Designing an antibody Fv against a DUF2188 domain-containing protein

This site on a DUF2188 domain-containing protein from Micrococcaceae posed a problem of mixed chemistry. A helix rich in aspartate lay beside strands and loops bearing arginine and lysine, with tryptophan, isoleucine and methionine among them, so a binder faced both signs of charge as well as nonpolar surface. Every structure and every effect on binding described here came from computation, and none was measured in an experiment.

Target sequence: MASAHVVPSGSMWLVKVNSVERSRHFTQDAAWDAARDYLAANGGGELNIHGMNGAIRAKDTIYPGNDPRNTRG

Starting Fv: VH: QVQLQESGPGLVKPSETLSLTCTVSGGSVSSDRLSWIRQPPGKGLEWIGYIRRGRYTKYNPSLRSRVTISVDTSKNQFSLKLSSVTAADTAVYYCARIRDGIDRIGGDLDIWGQGTMVTVSS VL: DIQMTQSPSSLSASVGDRVTITCQASQDIYDVLNWYQQKPGKAPKLLIYDATSLETGVPSRFSGSGSGTDFTFTISSLQPEDIATYYCQQFLIGEFTFGLGTKVDIK

Here is the predicted structure of the unmutated complex.
Amino acid sequence: MASAHVVPSGSMWLVKVNSVERSRHFTQDAAWDAARDYLAANGGGELNIHGMNGAIRAKDTIYPGNDPRNTRG
Amino acid sequence: QVQLQESGPGLVKPSETLSLTCTVSGGSVSSDRLSWIRQPPGKGLEWIGYIRRGRYTKYNPSLRSRVTISVDTSKNQFSLKLSSVTAADTAVYYCARIRDGIDRIGGDLDIWGQGTMVTVSS
Amino acid sequence: DIQMTQSPSSLSASVGDRVTITCQASQDIYDVLNWYQQKPGKAPKLLIYDATSLETGVPSRFSGSGSGTDFTFTISSLQPEDIATYYCQQFLIGEFTFGLGTKVDIK
Repeated sequence: MASAHVVPSGSMWLVKVNSVERSRHFTQDAAWDAARDYLAANGGGELNIHGMNGAIRAKDTIYPGNDPRNTRG
Repeated sequence: QVQLQESGPGLVKPSETLSLTCTVSGGSVSSDRLSWIRQPPGKGLEWIGYIRRGRYTKYNPSLRSRVTISVDTSKNQFSLKLSSVTAADTAVYYCARIRDGIDRIGGDLDIWGQGTMVTVSS
Repeated sequence: DIQMTQSPSSLSASVGDRVTITCQASQDIYDVLNWYQQKPGKAPKLLIYDATSLETGVPSRFSGSGSGTDFTFTISSLQPEDIATYYCQQFLIGEFTFGLGTKVDIK
């Protein structure tokens, strides 16, 4: 299972998967969404969201494939 | 200023579906992070689940198989459905906002509805 | 799952007393811990967020400290209006876990 991290970098938020940068976003929420969607599409894994001080603020286990709730508004 | 108001039936029969609505004023169900919490009489608080940005849900694992949280953007409401209820589901139900911040996720619930009592009784 | 152990379950103290409530997490939750006050018949009210930060409008007699697994909530000088149940809450795994609560009464 992969390990994804949403980390701050200057004014941007990075999505890193297994230490490799996959994308950059202007907001933490956008990076959170991108990391979740990446893991769901790529075999699932652990999502770790970091705050501005570098400490982890949230963790989530993302399962692979479509969640029955993926069409929720 | 954001305000939250729960509504729905106060009495639900066992095995049926509990259905509640929270109306959001001064905020938006399509951009806010919104949660349901319940409290059985005389007991502590139990988190049910949240929806963020009108799309992404997360549920308490103990309730996950029975819970659906959804939004109605045209009415600026989000809802809770809890299926196959028993007497153990009798509680005050609250909707609440999870504080939004550009630079943080703290999970703090800064705005709460007044709560609505739901009794499950045959 | 993260378990939150809140102590004590209840306490009685005199007006002016220092009151201390603790929460212990089953694993490191860094500073991702919040404290709420709930008066009878009312919704909970956020007092402290991120372990130590005082919510706007909350009196300075309320404070929080700790990080990692051990957290403390303090009322420096108990007032009659502080009769309530207090809850800690964590959000680290993207799931909310509340402590069982501490009922505070005036003796």

Numbering is sequential along each chain. Binder residues carry the label VH or VL, and unlabelled residues belong to the target. In the starting model, CDR-H2 faced the acidic helix, CDR-H3 reached W32, I49 and M52, and VL lay against the stretch from I56 to K59. Each step was made on the best design so far, the incumbent, and compared with it.

1. Substituting R to S at VH position 52 gave a poorer predicted binder. The arginine had rested against W32 and formed a salt bridge with D33. Serine is short and uncharged, so it probably could do neither, although the variant could not be placed reliably on the target.

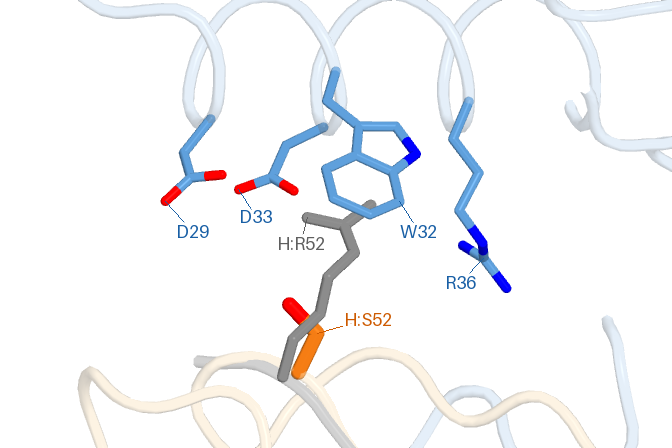
R to S at VH position 52, overlaid on the earlier pose near D29, W32, D33 and R36, with the old side chain gray, the new one orange and target residues blue. Only one of the repeated predictions is pictured each time, with dashes for its possible hydrogen bonds; the description keeps to bonds found in a majority of the models.

2. With R to L at VH position 53, D to S at VH position 103 and F to Y at VL position 91, the modelled interface deteriorated. VH R53 had paired with D33, VH D103 had lain against M52, and VL F91 had only grazed R57 and A58. Losing a positive charge beside the helix was a plausible cost, but no dependable pose emerged and the substitutions could not be separated.

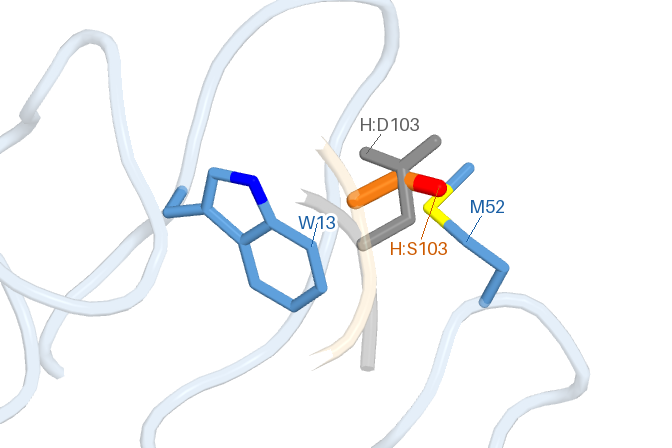
D to S at VH position 103, overlaid on the earlier pose near W13 and M52.

3. Y to R at VH position 56, T to N at VH position 57 and F to Y at VL position 91 together made a poorer predicted binder. VH Y56 had packed against D33 and R36 and hydrogen-bonded to D37, whereas the other two positions made only marginal contact. That suggested the lost tyrosine as the cause, though the new geometry was uncertain.

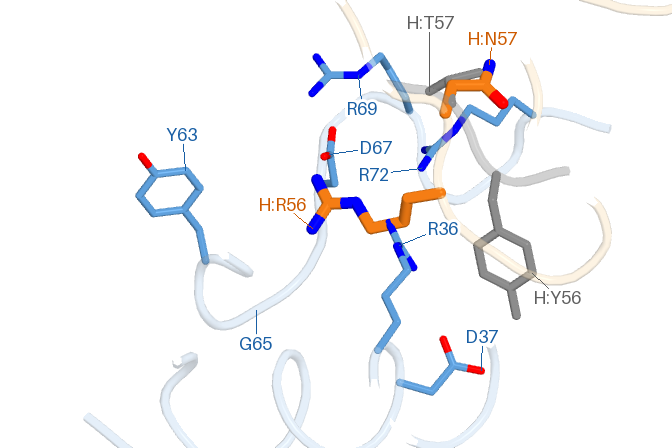
Y to R at VH position 56 and T to N at VH position 57, overlaid on the earlier pose near R36, D37, R69 and R72.

4. This step combined R to Y at VH position 53, G to V at VH position 54 and D to E at VL position 31, and the modelled interface deteriorated. Salt bridges had joined VH R53 to D33 and VL D31 to R57, while VH G54 had no consistent partner. Tyrosine removed one charge and glutamate lengthened the reach of the other, but without a trustworthy pose the cause stayed open.

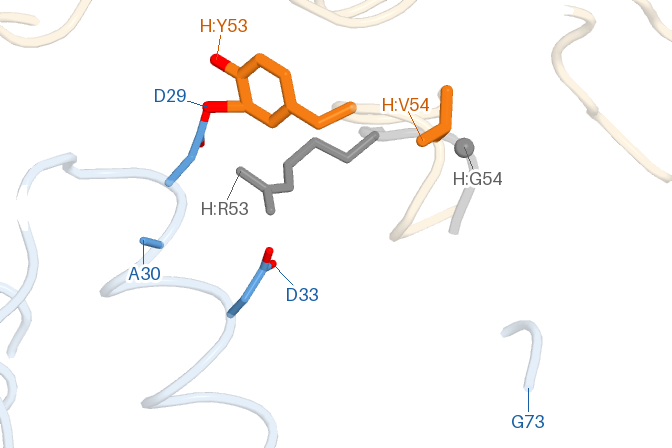
R to Y at VH position 53 and G to V at VH position 54, near D29, A30 and D33.

5. R to E at VH position 104 and L to V at VL position 92 produced a better predicted binder. VH R104 had held a positive charge close to R57. The glutamate instead formed a salt bridge with R57, hydrogen-bonded to the M52 backbone and packed against W13, G51 and M52. VL V92 kept the backbone hydrogen bond to K59 but gave up contact with I56, and VH R52 gained a salt bridge to D29. Turning repulsion into attraction was the likeliest explanation, although neither substitution was tested alone. Both were carried forward.

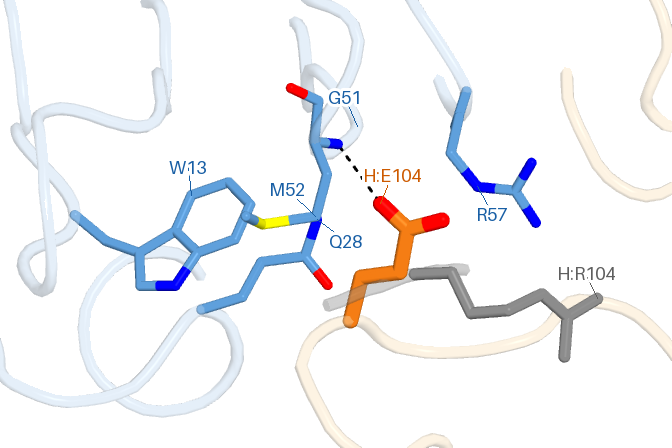
R to E at VH position 104, among W13, Q28, G51, M52 and R57.

6. After T to I at VH position 57, I to V at VH position 105 and I to T at VL position 93, the modelled interface deteriorated. VH I105 had packed against Q28, D29 and W32, with a backbone hydrogen bond to Q28. The smaller valine kept W32 but otherwise lay against I49, R57 and A58, and the neighbouring VH E104 lost its hold on G51 and M52. The other two positions stayed peripheral. A rearranged CDR-H3 may have cost more than it gained, even with a new salt bridge from VH D103 to R57.

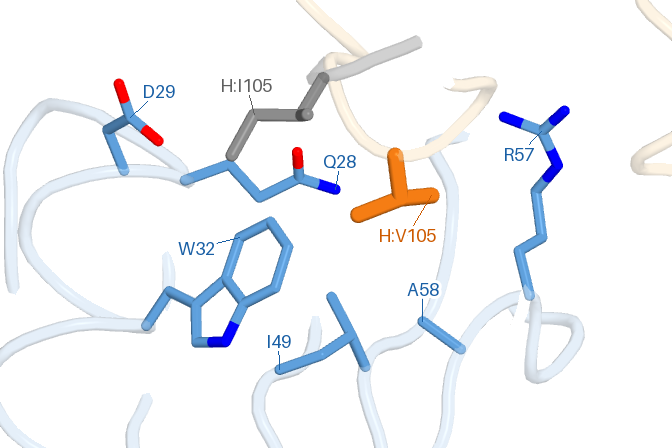
I to V at VH position 105, among Q28, D29, W32, I49, R57 and A58.

7. Pairing R to Y at VH position 52 with K to N at VH position 58 gave a far poorer predicted binder. VH R52 had bridged D29 and D33, and VH K58 had paired with D60 while lying along T71 to G73. The variant found no reliable pose, plausibly because neutral side chains had replaced charged anchors at separate parts of the site.

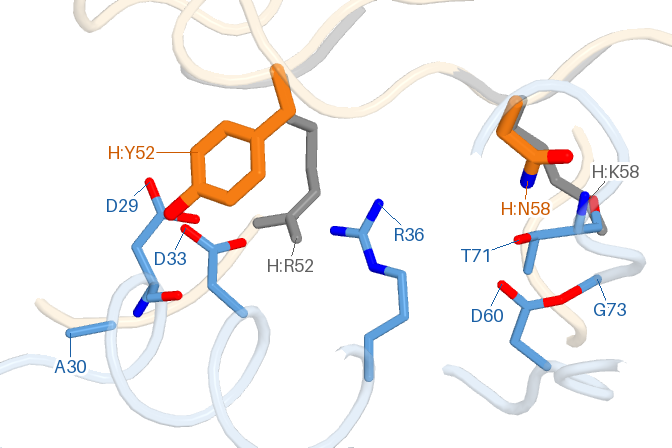
R to Y at VH position 52 and K to N at VH position 58, overlaid on the earlier pose near D29, D33 and D60.

8. S to T at VH position 31, Y to F at VH position 56 and F to W at VL position 91 were made together, and the modelled interface deteriorated sharply. VH S31 had only brushed D29. Phenylalanine lacks the hydroxyl through which VH Y56 presumably bonded to D37, and tryptophan may have been too bulky where VL F91 had fitted against W32 and A58. The variant's placement was too uncertain to confirm either idea.

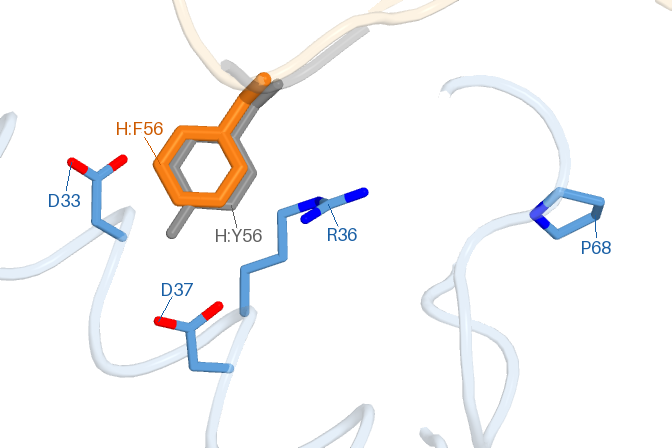
Y to F at VH position 56, near D33, R36, D37 and P68.

9. The variant with R to N at VH position 52 and Y to E at VH position 56 was a much poorer predicted binder. The old residues had between them engaged D29, W32, D33, R36 and D37. No dependable pose was obtained, but removing a positive charge and adding a negative one probably set CDR-H2 at odds with the acidic helix.

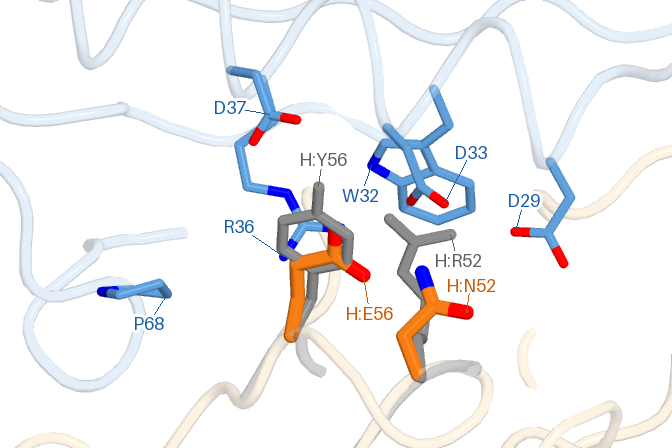
R to N at VH position 52 and Y to E at VH position 56, overlaid on the earlier pose near D29, W32, D33 and D37.

10. With E to W at VH position 104 and D to S at VL position 31, the modelled interface deteriorated. The tryptophan left the glutamate's place by W13, M52 and R57 for contacts with Q28, D29 and W32, while the serine scarcely reached R57. Both positions thus lost their salt bridges to R57, which the new packing and hydrogen bonds apparently did not repay.

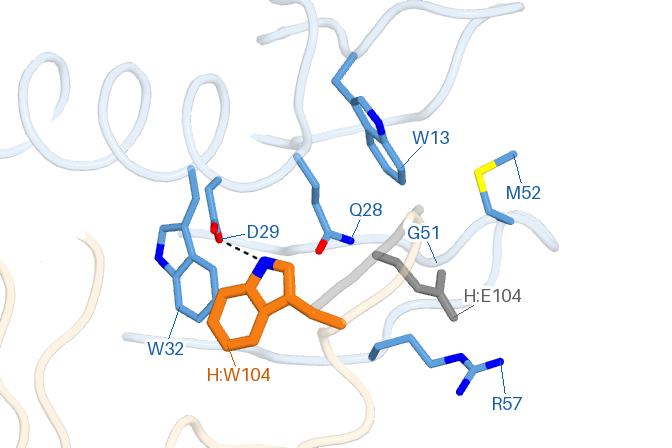
E to W at VH position 104, among W13, Q28, D29, W32, M52 and R57.

11. Y to R at VH position 56, E to R at VH position 104 and I to L at VH position 105 yielded a poorer predicted binder. The step removed the tyrosine that bonded to D37, reshaped the side chain against W32 and restored the arginine that had earlier sat near R57. Renewed repulsion may have contributed, but the new contacts could not be established.

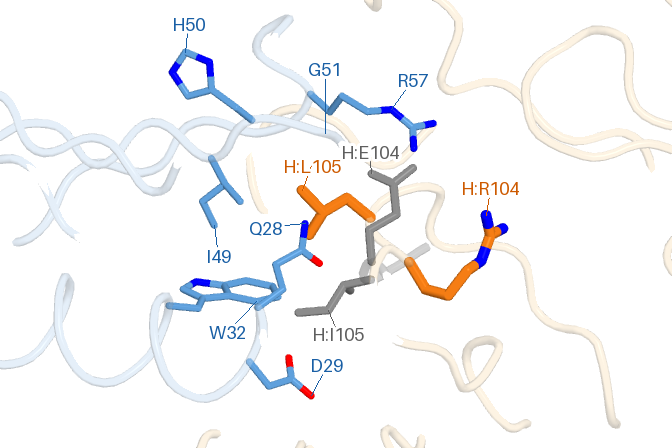
E to R at VH position 104 and I to L at VH position 105, near Q28, W32, I49 and R57.

12. On its own, K to Y at VH position 58 made the modelled interface deteriorate. The lysine had formed a salt bridge with D60, hydrogen-bonded to the R72 backbone and packed along the target's tail. The tyrosine merely rested against R69, and VH Y56 lost its packing with D37. Despite gains elsewhere, a flexible positive side chain seemed to suit this spot better than a ring.

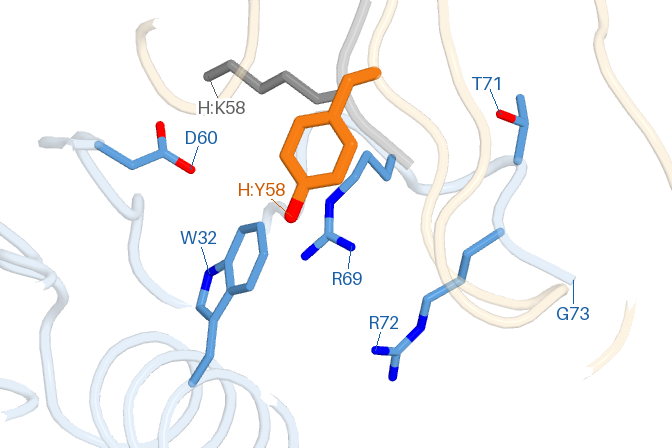
K to Y at VH position 58, near D60, R69, T71, R72 and G73.

13. The single substitution E to P at VH position 104 left a poorer predicted binder. Proline made only glancing contact with Q28, giving up the glutamate's packing, its salt bridge to R57 and its hydrogen bond to the M52 backbone. VH D103 picked up a bond to that backbone, apparently without making up the loss. Proline's rigidity may also have constrained the loop.

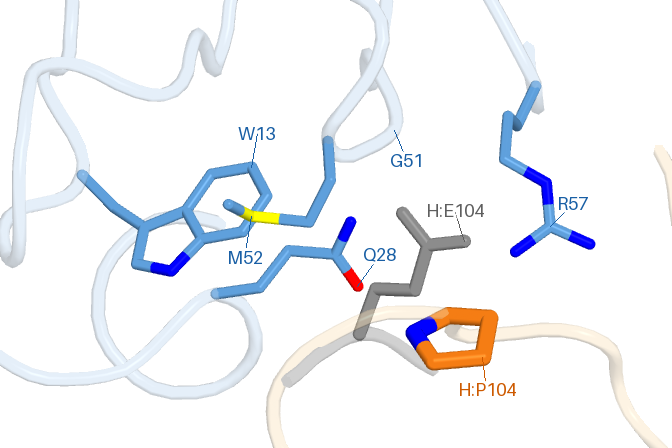
E to P at VH position 104, among W13, Q28, G51, M52 and R57.

14. When R to G at VH position 53, R to L at VH position 55 and G to E at VL position 94 were combined, the modelled interface deteriorated greatly. VH R53 had engaged D29 and D33, VH R55 had no lasting contact, and VL G94 had shared a backbone hydrogen bond with K59. The variant could not be placed with confidence. Less positive charge by the helix and a new carboxylate near D60 were both possible causes.

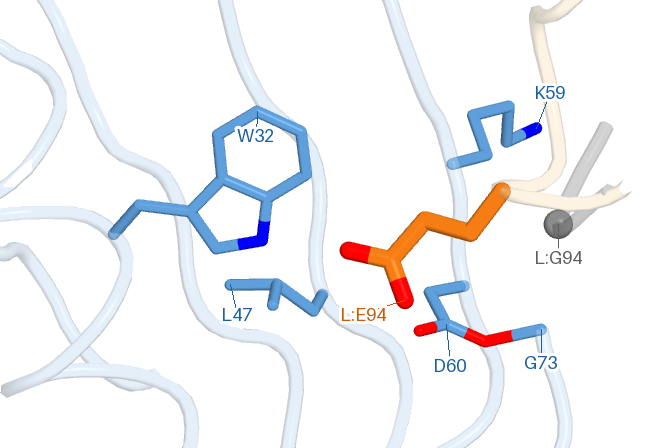
G to E at VL position 94, overlaid on the earlier pose near W32, L47, K59 and D60.

15. I to D at VH position 102, E to Q at VH position 104 and G to L at VL position 94 were made together, and the modelled interface improved. The leucine exchanged glycine's backbone bond to K59 for packing against W32, I49, A58 and D60, and VH I105 gained contact with I49 and A58. VH Q104 lost the salt bridge and some packing, yet still lay against R57 and bonded to the M52 backbone. VH position 102 had no steady partner before or after. Fuller burial of nonpolar surface was a reasonable explanation, though no substitution was isolated. All three entered the incumbent.

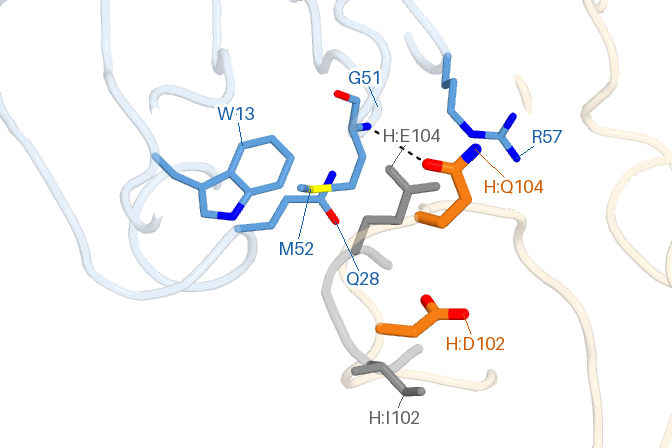
I to D at VH position 102 and E to Q at VH position 104, with W13, Q28, G51, M52 and R57.

16. Substituting R to H at VH position 53 gave a better predicted binder. The arginine had packed against D29 and formed a salt bridge with D33, whereas histidine hydrogen-bonded to both. Nearby, VH R55 gained a salt bridge to D37 and VH Y56 regained its packing there. The compact polar ring may have let CDR-H2 settle more closely along the helix, and it was kept.

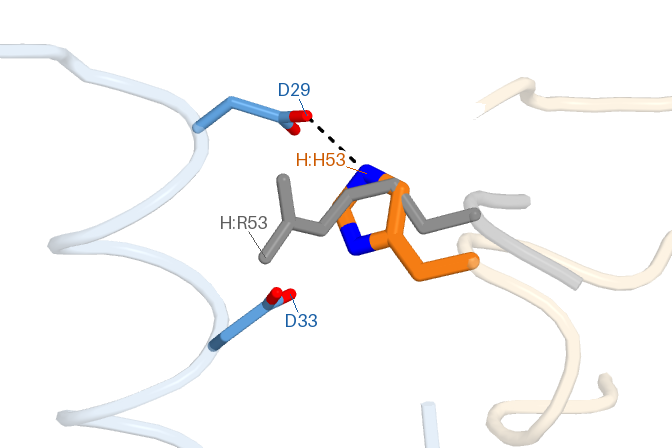
R to H at VH position 53, beside D29 and D33.

The best design overall carried VH H53, D102 and Q104 with VL V92 and L94. It was a far better predicted binder than the starting Fv, and its interface was modelled with confidence.

Final Fv: VH: QVQLQESGPGLVKPSETLSLTCTVSGGSVSSDRLSWIRQPPGKGLEWIGYIRHGRYTKYNPSLRSRVTISVDTSKNQFSLKLSSVTAADTAVYYCARIRDGDDQIGGDLDIWGQGTMVTVSS VL: DIQMTQSPSSLSASVGDRVTITCQASQDIYDVLNWYQQKPGKAPKLLIYDATSLETGVPSRFSGSGSGTDFTFTISSLQPEDIATYYCQQFVILEFTFGLGTKVDIK

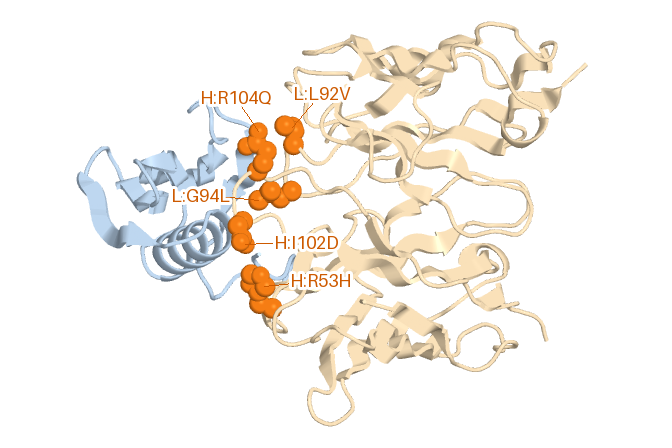
The whole final complex, with the target pale blue, the binder pale orange and the side chains that differ from the start as orange spheres.

Along the acidic helix, the predictions favored positive charges and hydrogen-bond donors: VH R33 at D29, VH R52 and VH H53 at D29 and D33, and VH R55 and VH Y56 at D37. Single substitutions supported arginine at VH position 52, histidine at VH position 53 and, opposite D60, lysine at VH position 58. Around R57, the favored designs kept the acidic VL D31 and VL D50, with glutamate or glutamine at VH position 104 to reach the M52 backbone. Between these regions, the nonpolar VH I105, VL F91 and VL L94 covered the patch formed by W32, I49 and A58, while the backbone of VL V92 paired with that of K59.

The predictions disfavored stripping CDR-H2 of its polar contacts or adding acid to it, placing arginine, tryptophan or proline at VH position 104, and removing several acidic partners of R57 at once. Glutamate at VL position 94 and larger rings at VL position 91 appeared only in poorer predicted binders. Many of these warnings rested on combined substitutions, so they were less certain than the lessons from single ones.